The target was a tail assembly chaperone from an unclassified Bingvirus, or possibly one domain of that protein. Its binding site was largely helical, a nonpolar surface bordered by loops and by polar and charged side chains.

Target sequence: MAVIKKEITFTNIDGEEVTEEWWFGLEPSDVVDMEIAHLPNPAQYLMQIMEDHDSRALLELWRELMWRSAGKRVGKLFVKDEATLREFKYGGAYNAIFSEVCSSDDIGAAFFTSILPENIQQKIKEETNQEFTEQQLLEMSDEDFDRIAGTDTKKMSQQHFMIAYQRRSRKLGKTA

The binder was a nanobody of 112 residues, with the starting sequence: EVQLVESGGGLVQAGGSLRLSCVASGITLPGIGRAWYRQPPGNERDWVATIFFWLKYYADSVKGRFTVSRDNAKNTLYLQMNSLEPEDTATYYCWDYFSEIWGQGTLVTVSS

Computed backbone of the complex, before any changes:
Amino acid sequence: MAVIKKEITFTNIDGEEVTEEWWFGLEPSDVVDMEIAHLPNPAQYLMQIMEDHDSRALLELWRELMWRSAGKRVGKLFVKDEATLREFKYGGAYNAIFSEVCSSDDIGAAFFTSILPENIQQKIKEETNQEFTEQQLLEMSDEDFDRIAGTDTKKMSQQHFMIAYQRRSRKLGKTA
Amino acid sequence: EVQLVESGGGLVQAGGSLRLSCVASGITLPGIGRAWYRQPPGNERDWVATIFFWLKYYADSVKGRFTVSRDNAKNTLYLQMNSLEPEDTATYYCWDYFSEIWGQGTLVTVSS
């Protein structure tokens, strides 16, 4: 079970500044209850929403994701019952964490990759032209690099070609 | 109040490159996403590319040729367009998913 802890500070209905501990995570069983779970290709659905500039659908999908992932730790249990969800939605924590997550690429990336099940993350990666850092491209497996860059050096992008050359050089240097 | 201003359009020969910029002002939530769309003469506005958090999505017609990026410090979205074709001729628009506004557009003309 992959969960992330967040300390969330906000002003409650009484005007008091409070800090609450919230935990976030999705298991495959959580995903089954989401509207997107019944689609044959969730990443394609997301792309269609983006293609149609449907901001409402995108925000609703994001809201459902956050609401479905939020819970509290009770001893060794991760509790996501209806009472806990009601507290998250209406107590102020949701609005506070929503703004934080959506304002920073690093916080958003950490949140997203920590709460989604691994199989869903892989499908999303397969559907994006994600920019990889030079270090990531150098360190990934040969199989992953071939899938991203292709094996025909005449058809590679300039970036991928330079990385392919560097990967070969590192292997030759290691054996020499 | 959020405002988007595109720039960098112009006339370029087929095979050339252009870099478009979209500067945003006002309150934004960049993680929700921003996108490039284009409207070819006499046609509907078509999706080109979206940045959603760190994830980048492209229309099939531009994959491998166009790269979307952003600079959060400058609140600026970029579109690097390489290997341009006459079919890429269009007015290019910036869209912000959070504020639901369009920019005014910048014209790109690709001559054969």
């Amino acid at each position: 079970m992959a969960v992330i802890k967040k300390e969330i500070t906000f002003t409650n209905i009484d005007g008091e500044e409070v800090t609450e501990e919230w935990w976030f995570g999705l298991e495959p069983s959580d995903v089954v209850d989401m509207e997107i779970a019944h689609l044959p290709n969730p990443a394609q659905y997301l792309m269609q929403i983006m293609e149609d500039h449907d901001s409402r659908a995108l925000l609703e999908l994001w809201r459902e994701l956050m609401w479905r992932s939020a819970g509290k730790r009770v001893g060794k249990l991760f509790v996501k019952d209806e009472a806990t969800l009601r507290e998250f939605k209406y107590g102020g924590a949701y609005n506070a964490i929503f703004s934080e997550v959506c304002s920073s690429d690093d916080i958003g990336a950490a949140f997203f990759t920590s709460i989604l099940p691994e199989n869903i993350q892989q499908k999303i990666k397969e559907e994006t032209n994600q920019e990889f850092t030079e270090q990531q491209l150098l360190e990934m497996s040969d199989e992953d690099f071939d899938r991203i860059a292709g094996t025909d050096t005449k058809k590679m992008s300039q970036q991928h070609f330079m990385i392919a050359y560097q990967r070969r050089s590192r292997k030759l240097g290691k054996t020499a | 109040e959020v405002q988007l201003v595109e720039s960098g359009g112009g006339l370029v020969q087929a095979g050339g490159s252009l870099r478009l910029s979209c500067v945003a002002s006002g309150i934004t939530l960049p993680g929700i996403g921003r996108a490039w769309y284009r409207q070819p003469p006499g046609n509907e506005r078509d999706w080109v590319a979206t940045i959603f958090f760190w994830l980048k999505y492209y229309a099939d017609s531009v994959k491998g040729r166009f790269t979307v990026s952003r600079d959060n410090a400058k609140n600026t979205l970029y579109l690097q367009m390489n290997s341009l074709e006459p079919e890429d001729t269009a007015t290019y628009y910036c869209w912000d998913y959070f504020s639901e506004i369009w920019g005014q557009g910048t014209l790109v003309t690709v001559s054969s």

Residues were numbered sequentially along each chain, without an antibody numbering scheme. All structures and binding effects described here were computed, and none was measured. In the starting model, the binder's first complementarity-determining region (CDR1) lay against target F98 and C102, CDR2 covered a broad patch including target M50, W62 and F112, and CDR3 met target H53 and S55. A script chose the mutations and applied each set to the best design so far.

The first design carried F52L, L55V and Y57I in CDR2. F52 had touched target M50 and L58, L55 target I124 and T128, and Y57 target L46, M47, M50 and T128. According to the model, the mutations likely diminished binding greatly. No reliable pose emerged, perhaps because three smaller side chains left too much nonpolar surface uncovered.

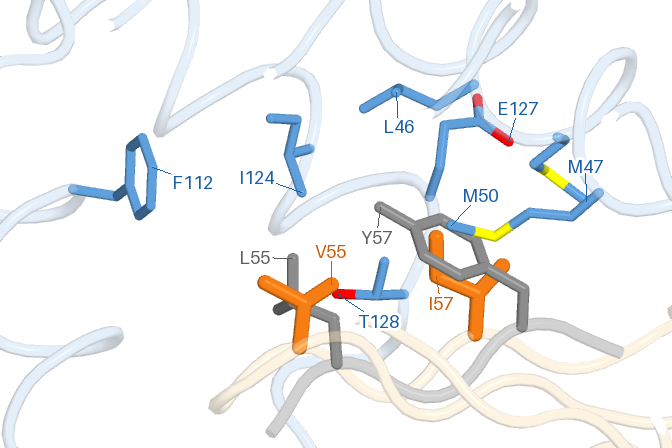
Binder Y57I and L55V near target L46, M47, M50, I124 and T128, with old side chains gray, new ones orange and target residues blue. Only one of the repeated predictions is pictured each time, with dashes for its possible hydrogen bonds; the text goes by what most predictions agree on, which may be fewer bonds.

Y57D was paired with Y97L, which replaced a CDR3 tyrosine that lay against target M50, H53, S55 and L58 and hydrogen-bonded to the backbone of target M50. Predicted binding was far down on the starting design. The binder could not be placed with confidence; a carboxylate among nonpolar residues and the loss of both rings were plausible causes.

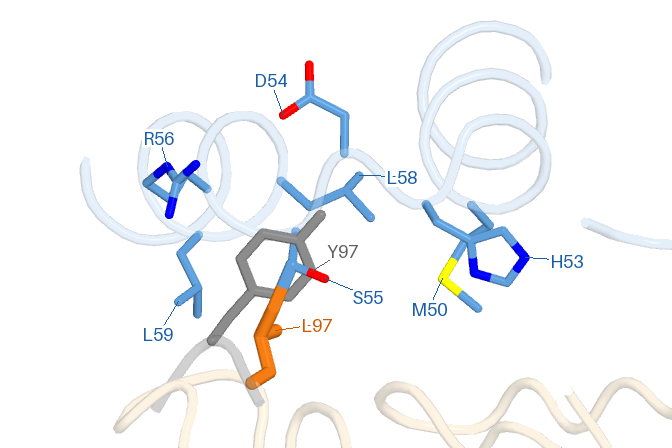
Binder Y97L beside target M50, H53, S55 and L58.

T50V, W95F and D96E altered residues that, respectively, contacted target M50, rested on target H53 and grazed target S55. Given these mutations, computed binding dropped sharply. No dependable structure was available to explain why such conservative changes cost so much.

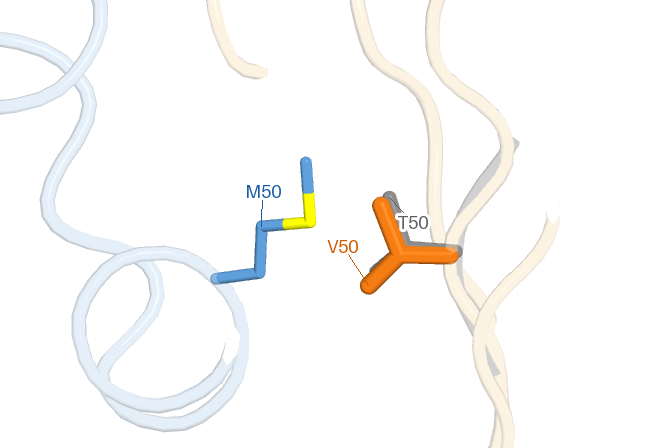
Binder T50V beside target M50, with the variant laid onto the earlier design's pose.

F53N was combined with Y57D. F53 had nestled among target W62, V101, C102 and G108, while Y57 covered the patch around target M47. Put simply, the pair was predicted to make the binder stick far less tightly. Its position became uncertain, probably because polar groups suited these oily surfaces poorly.

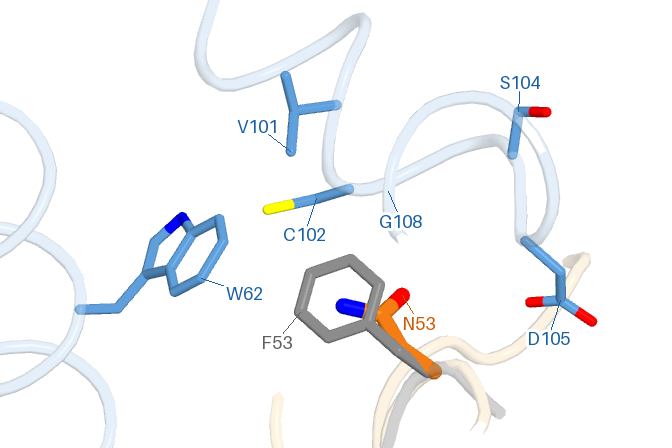
Binder F53N among target W62, V101, C102 and G108, superimposed on the earlier pose.

The next design introduced I51R, K56I and Y57L. I51 had made no steady contact, K56 had only brushed target T128 and N129, and Y57 had touched target L46, M47, M50 and T128. The combination was favorable for predicted binding and became the best design so far.

R51 formed salt bridges with target D105 and D144, despite the like charge of target R147 nearby. I56 lay against target F132 and made a backbone hydrogen bond to target Q130, while L57 retained target L46 and T128. Binder W54 gained target W62 and the framework reached target Q136, although Y97 lost its hydrogen bond to target M50. Charge pairing and a wider interface probably outweighed the losses, but no single mutation could be credited.

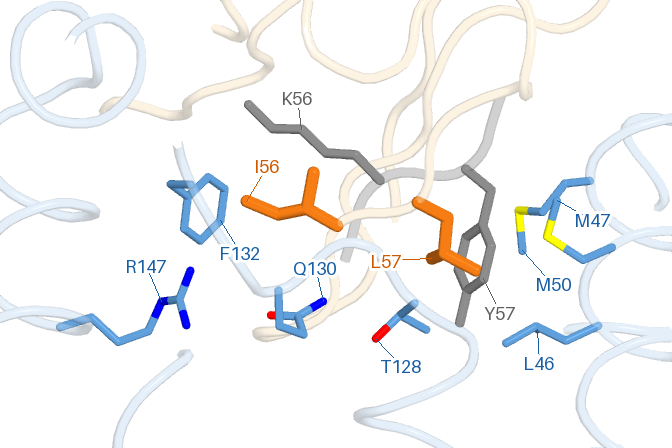
Binder Y57L and K56I near target L46, T128, Q130 and F132.

On this background, I32M changed a CDR1 residue touching target L59, F98 and C102, and F52A removed a ring that now lay against target L58 and W62. The model indicated that the pair likely enhanced binding, and both were carried forward into the best design so far. M32 kept the isoleucine's partners and added packing and a backbone hydrogen bond with target W62, which A52 still touched. A flexible methionine and a small alanine may together have accommodated that bulky tryptophan better.

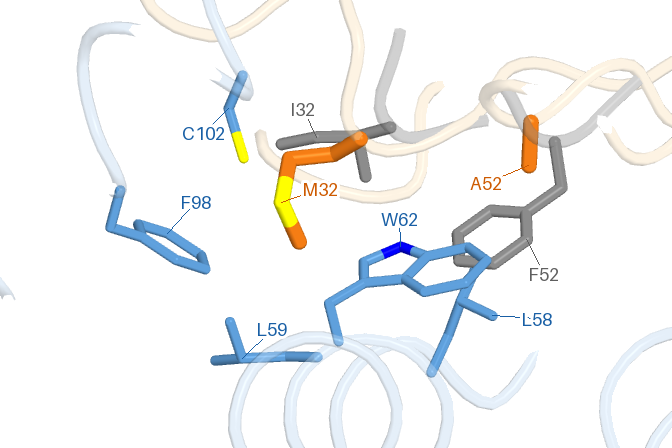
Binder I32M and F52A around target L58, L59, W62, F98 and C102.

L29F, W54R and L55I followed. L29 had contacted target S99 and C102, W54 target W62, F112, T113 and L116, and L55 target L46 and W62. Modelled binding was far below that of the best design so far. No trustworthy pose was found, and placing a charged arginine in the tryptophan's nonpolar surroundings seemed the likeliest cause.

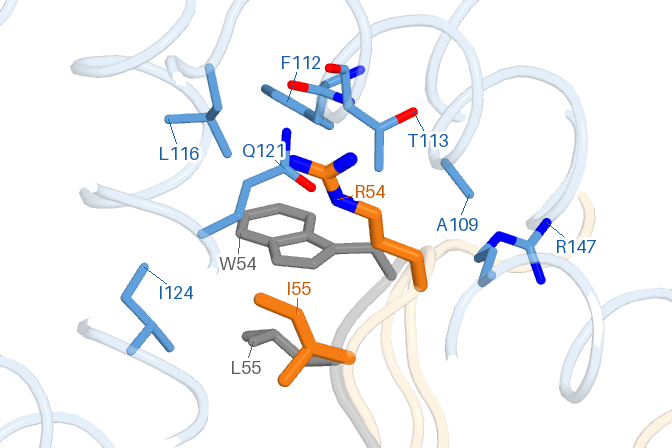
Binder W54R and L55I near target F112, T113, L116 and I124, overlaid on the earlier pose.

M32V, A52P and I56Q revisited three mutated positions. M32 had touched target L59, W62, F98 and C102, A52 target W62, and I56 target F132 and D144. With these changes, predicted binding fell steeply. In a shifted pose, V32 reached only target L58 and L59, P52 had no stable partner, and Q56 merely grazed target T128. Binder F53 and W54 also lost contacts, suggesting that the shorter valine or the rigid proline disturbed neighboring packing.

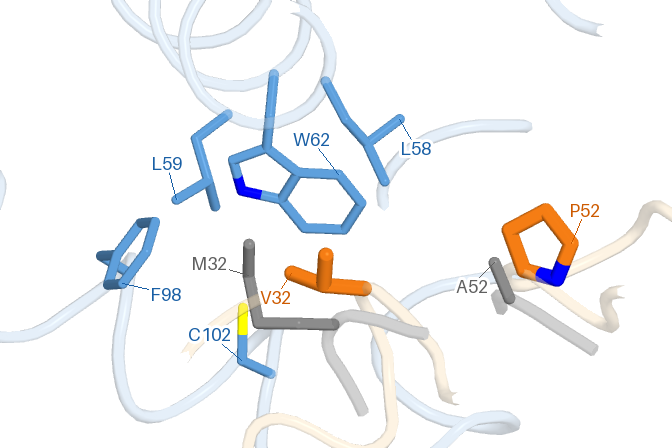
Binder M32V and A52P near target L58, L59, W62 and F98.

I56V shortened the side chain touching target F132 and D144, and Y97H changed the ring lying on target H53, D54, S55 and L58. In short, the binder was expected to hold much less tightly. V56 lost both partners, whereas H97 kept all but target D54 and added a hydrogen bond to target S55. Lost packing at binder position 56 may have mattered most, although it was not tested alone.

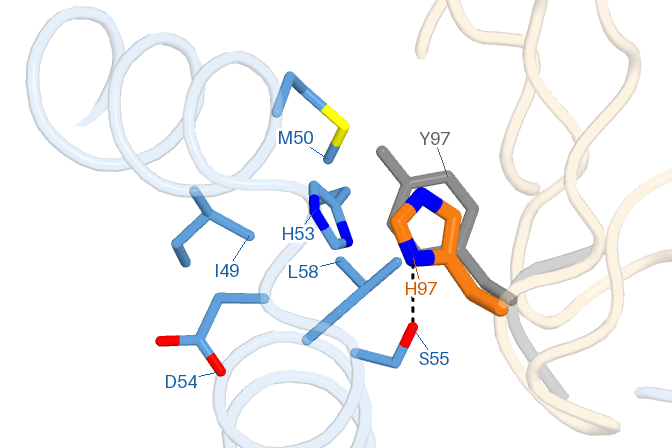
Binder Y97H beside target H53, D54, S55 and L58.

P30S replaced a proline resting on target S103, and R51I reverted the arginine paired with target D105 and D144. The two were strongly unfavorable for computed binding. S30 only skimmed target C102 and D105, and I51 made no lasting contact, consistent with the salt bridges having been valuable.

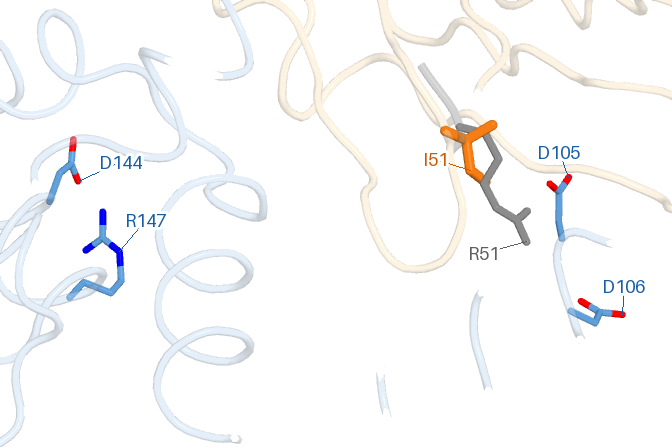
Binder R51I near target D105, D106, D144 and R147.

A52E, W54D and L55I changed three residues that all touched target W62, with W54 also reaching target F112, T113 and L116. By the model's account, they likely weakened binding greatly. The binder adopted a different pose, with E52 salt-bridged to target R63, I55 on target L59, F98 and C102, and D54 unengaged. The original nonpolar patch probably could not accommodate the acidic groups.

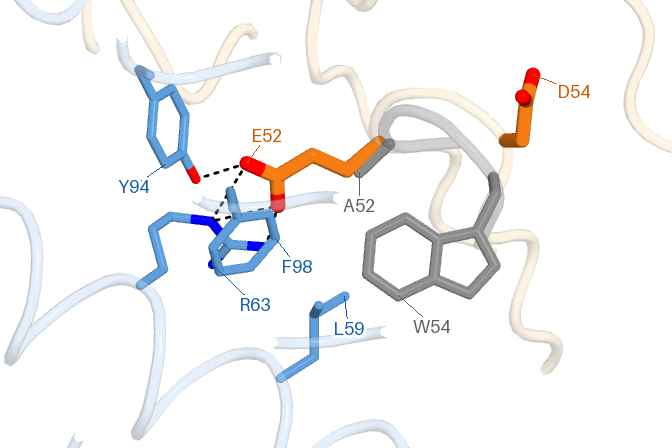
Binder W54D and A52E with target L59, R63, Y94 and F98, the old binder laid onto the new pose.

P30I and L57A replaced the proline on target S103 and the leucine on target M50 and T128. Predicted binding was far down against the best design so far. A57 kept both partners, but I30 made only glancing contacts, and binder M32 lost target F98, C102 and its hydrogen bond to target W62. The proline may have held CDR1 in a productive shape.

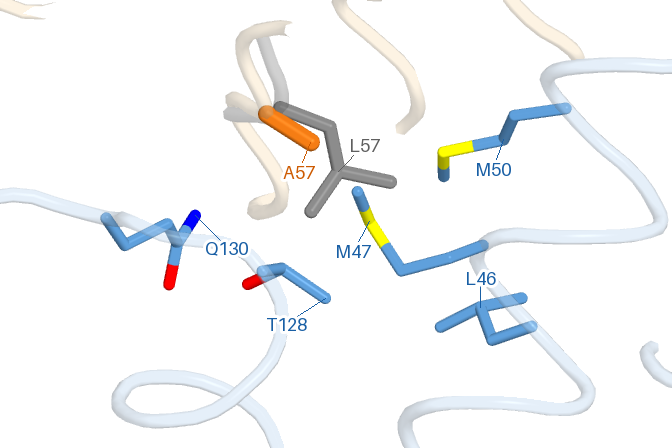
Binder L57A near target L46, M47, M50 and T128.

G31L, W95L and Y97R were made together. G31 had shared a backbone hydrogen bond with target C102, and both aromatic residues had rested on target H53. Given these mutations, modelled binding dropped markedly. The pose shifted, with L31 taking over the target contacts of binder M32, L95 remaining on target H53, and R97 bonding to the backbone of target I49 and D52. A side chain in place of glycine may have pushed CDR1 out of register.

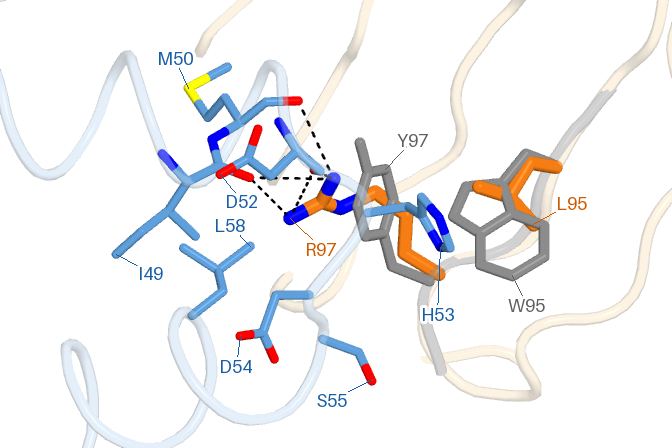
Binder Y97R and W95L near target I49, D52, H53 and S55, the old binder laid onto the new pose.

T50S and Y58H altered residues touching target M50 and F132, respectively. Put plainly, the binder was predicted to stick less tightly. S50 retained its partner, but H58 left target F132 and only brushed target M47, while binder Y97 lost target D54. The loss of aromatic packing on the phenylalanine was a reasonable explanation.

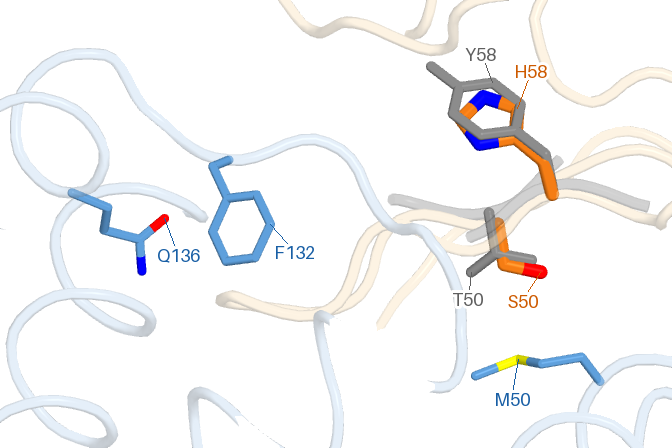
Binder Y58H and T50S with target M50, F132 and Q136.

L29I, at a residue contacting target S99 and C102, was joined by P30S and R51I, which removed the proline on target S103 and the arginine bridging target D105 and D144. The set was highly unfavorable for predicted binding. No convincing pose remained, and because the latter two mutations had already fared poorly together, the part played by L29I was unclear.

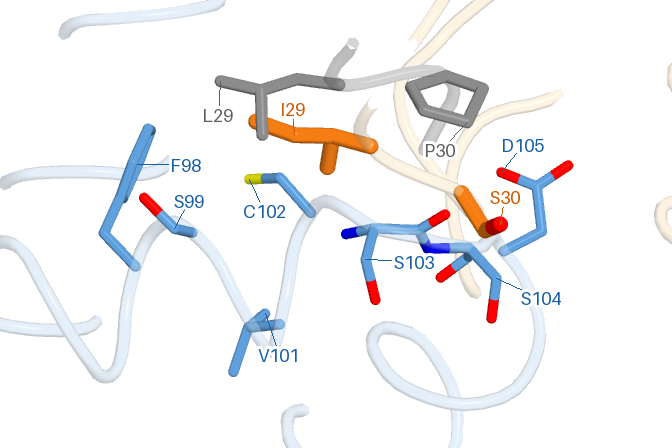
Binder L29I and P30S near target S99, C102 and S103, placed on the earlier pose.

L57T, D96E and Y97F changed the leucine on target M50 and T128, the aspartate grazing target S55, and the tyrosine beside target H53. The model suggested that they likely reduced binding substantially. T57 scarcely reached target M50 and E96 had no steady partner, while F97 kept the tyrosine's contacts and added target M50. This pointed tentatively to binder position 57 or 96.

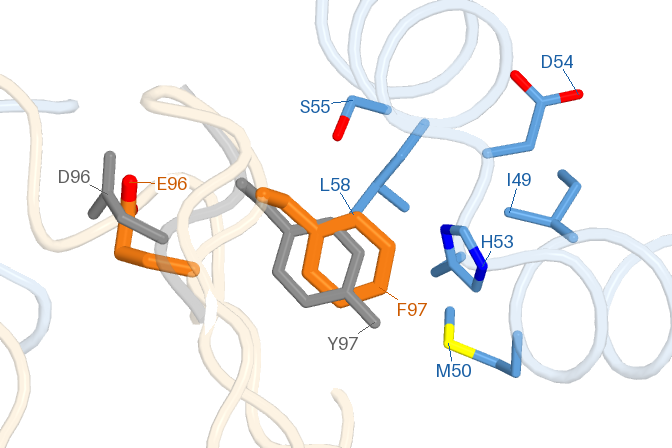
Binder Y97F and D96E near target M50, H53, D54, S55 and L58.

L57M and Y97I replaced the same leucine on target M50 and T128 and the tyrosine on target H53, D54, S55 and L58. Computed binding was far lower than for the best design so far. The complex could not be modelled reliably, but branched isoleucine may have been a poor substitute for a flat ring.

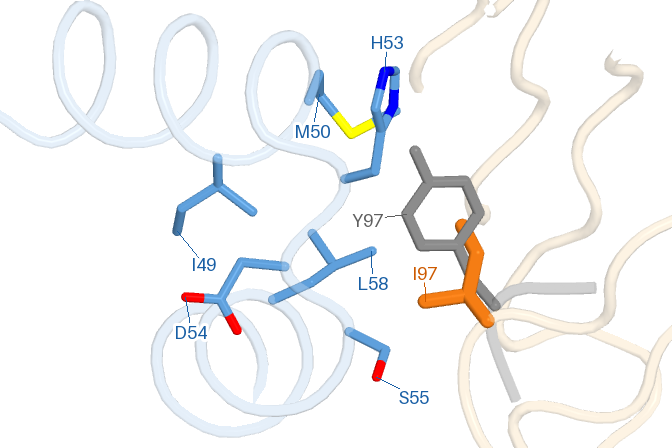
Binder Y97I beside target H53, D54, S55 and L58.

T50L, Y58G and Y97E changed residues lying on target M50, target F132 and the segment around target H53, respectively. With these mutations, predicted binding fell heavily. No pose was well supported, plausibly because two aromatic rings were removed and an acid was introduced near target D54.

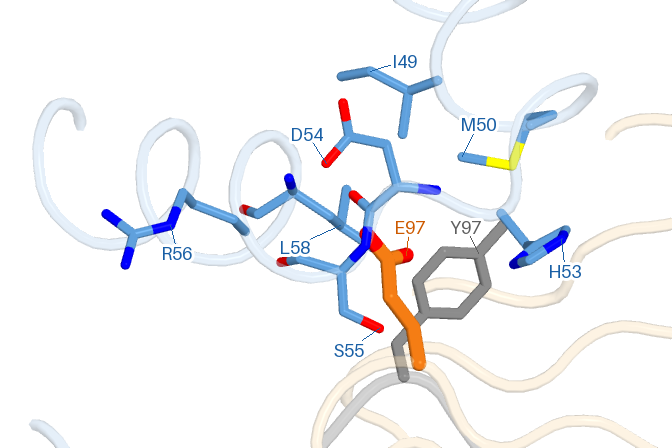
Binder Y97E near target H53, D54, S55 and L58, superimposed on the earlier pose.

The best design overall carried I32M, I51R, F52A, K56I and Y57L. Its predicted binding was far better than that of the starting design, and its interface was modelled with moderate confidence.

Final sequence: EVQLVESGGGLVQAGGSLRLSCVASGITLPGMGRAWYRQPPGNERDWVATRAFWLILYADSVKGRFTVSRDNAKNTLYLQMNSLEPEDTATYYCWDYFSEIWGQGTLVTVSS

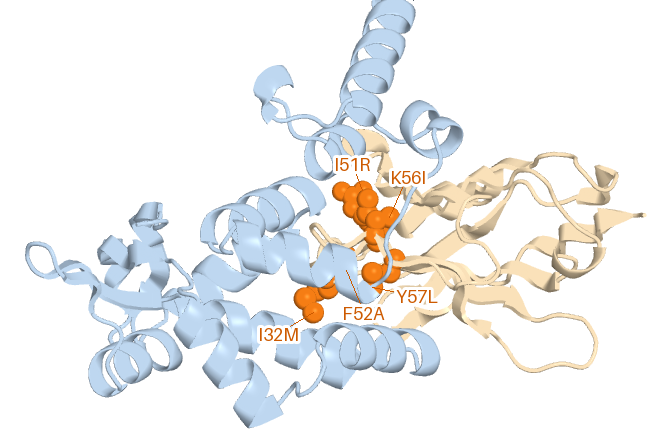
The whole final complex, with the target pale blue, the binder pale orange and side chains that differ from the start as orange spheres.

Because mutations always came in groups, preferences at single positions remained inferences. The predictions favored a nonpolar core around target W62, built from a flexible M32, a small A52, aromatic F53 and W54, and aliphatic L55 on the binder. Beside it, they favored a positive R51 facing target D105 and D144, hydrophobic I56 and aromatic Y58 on target F132, and L57 against target M50 and T128. They also favored keeping binder P30 and G31 next to target C102 and S103, and the rings of binder W95 and Y97 on target H53.

The predictions disfavored designs that put polar or charged side chains at binder positions 53, 54 and 57, shortened I56, gave up R51, altered the proline and glycine of CDR1, or replaced Y97. On this evidence, the target was best matched by close nonpolar packing across its helices, with positive charge placed where its aspartates could pair with it.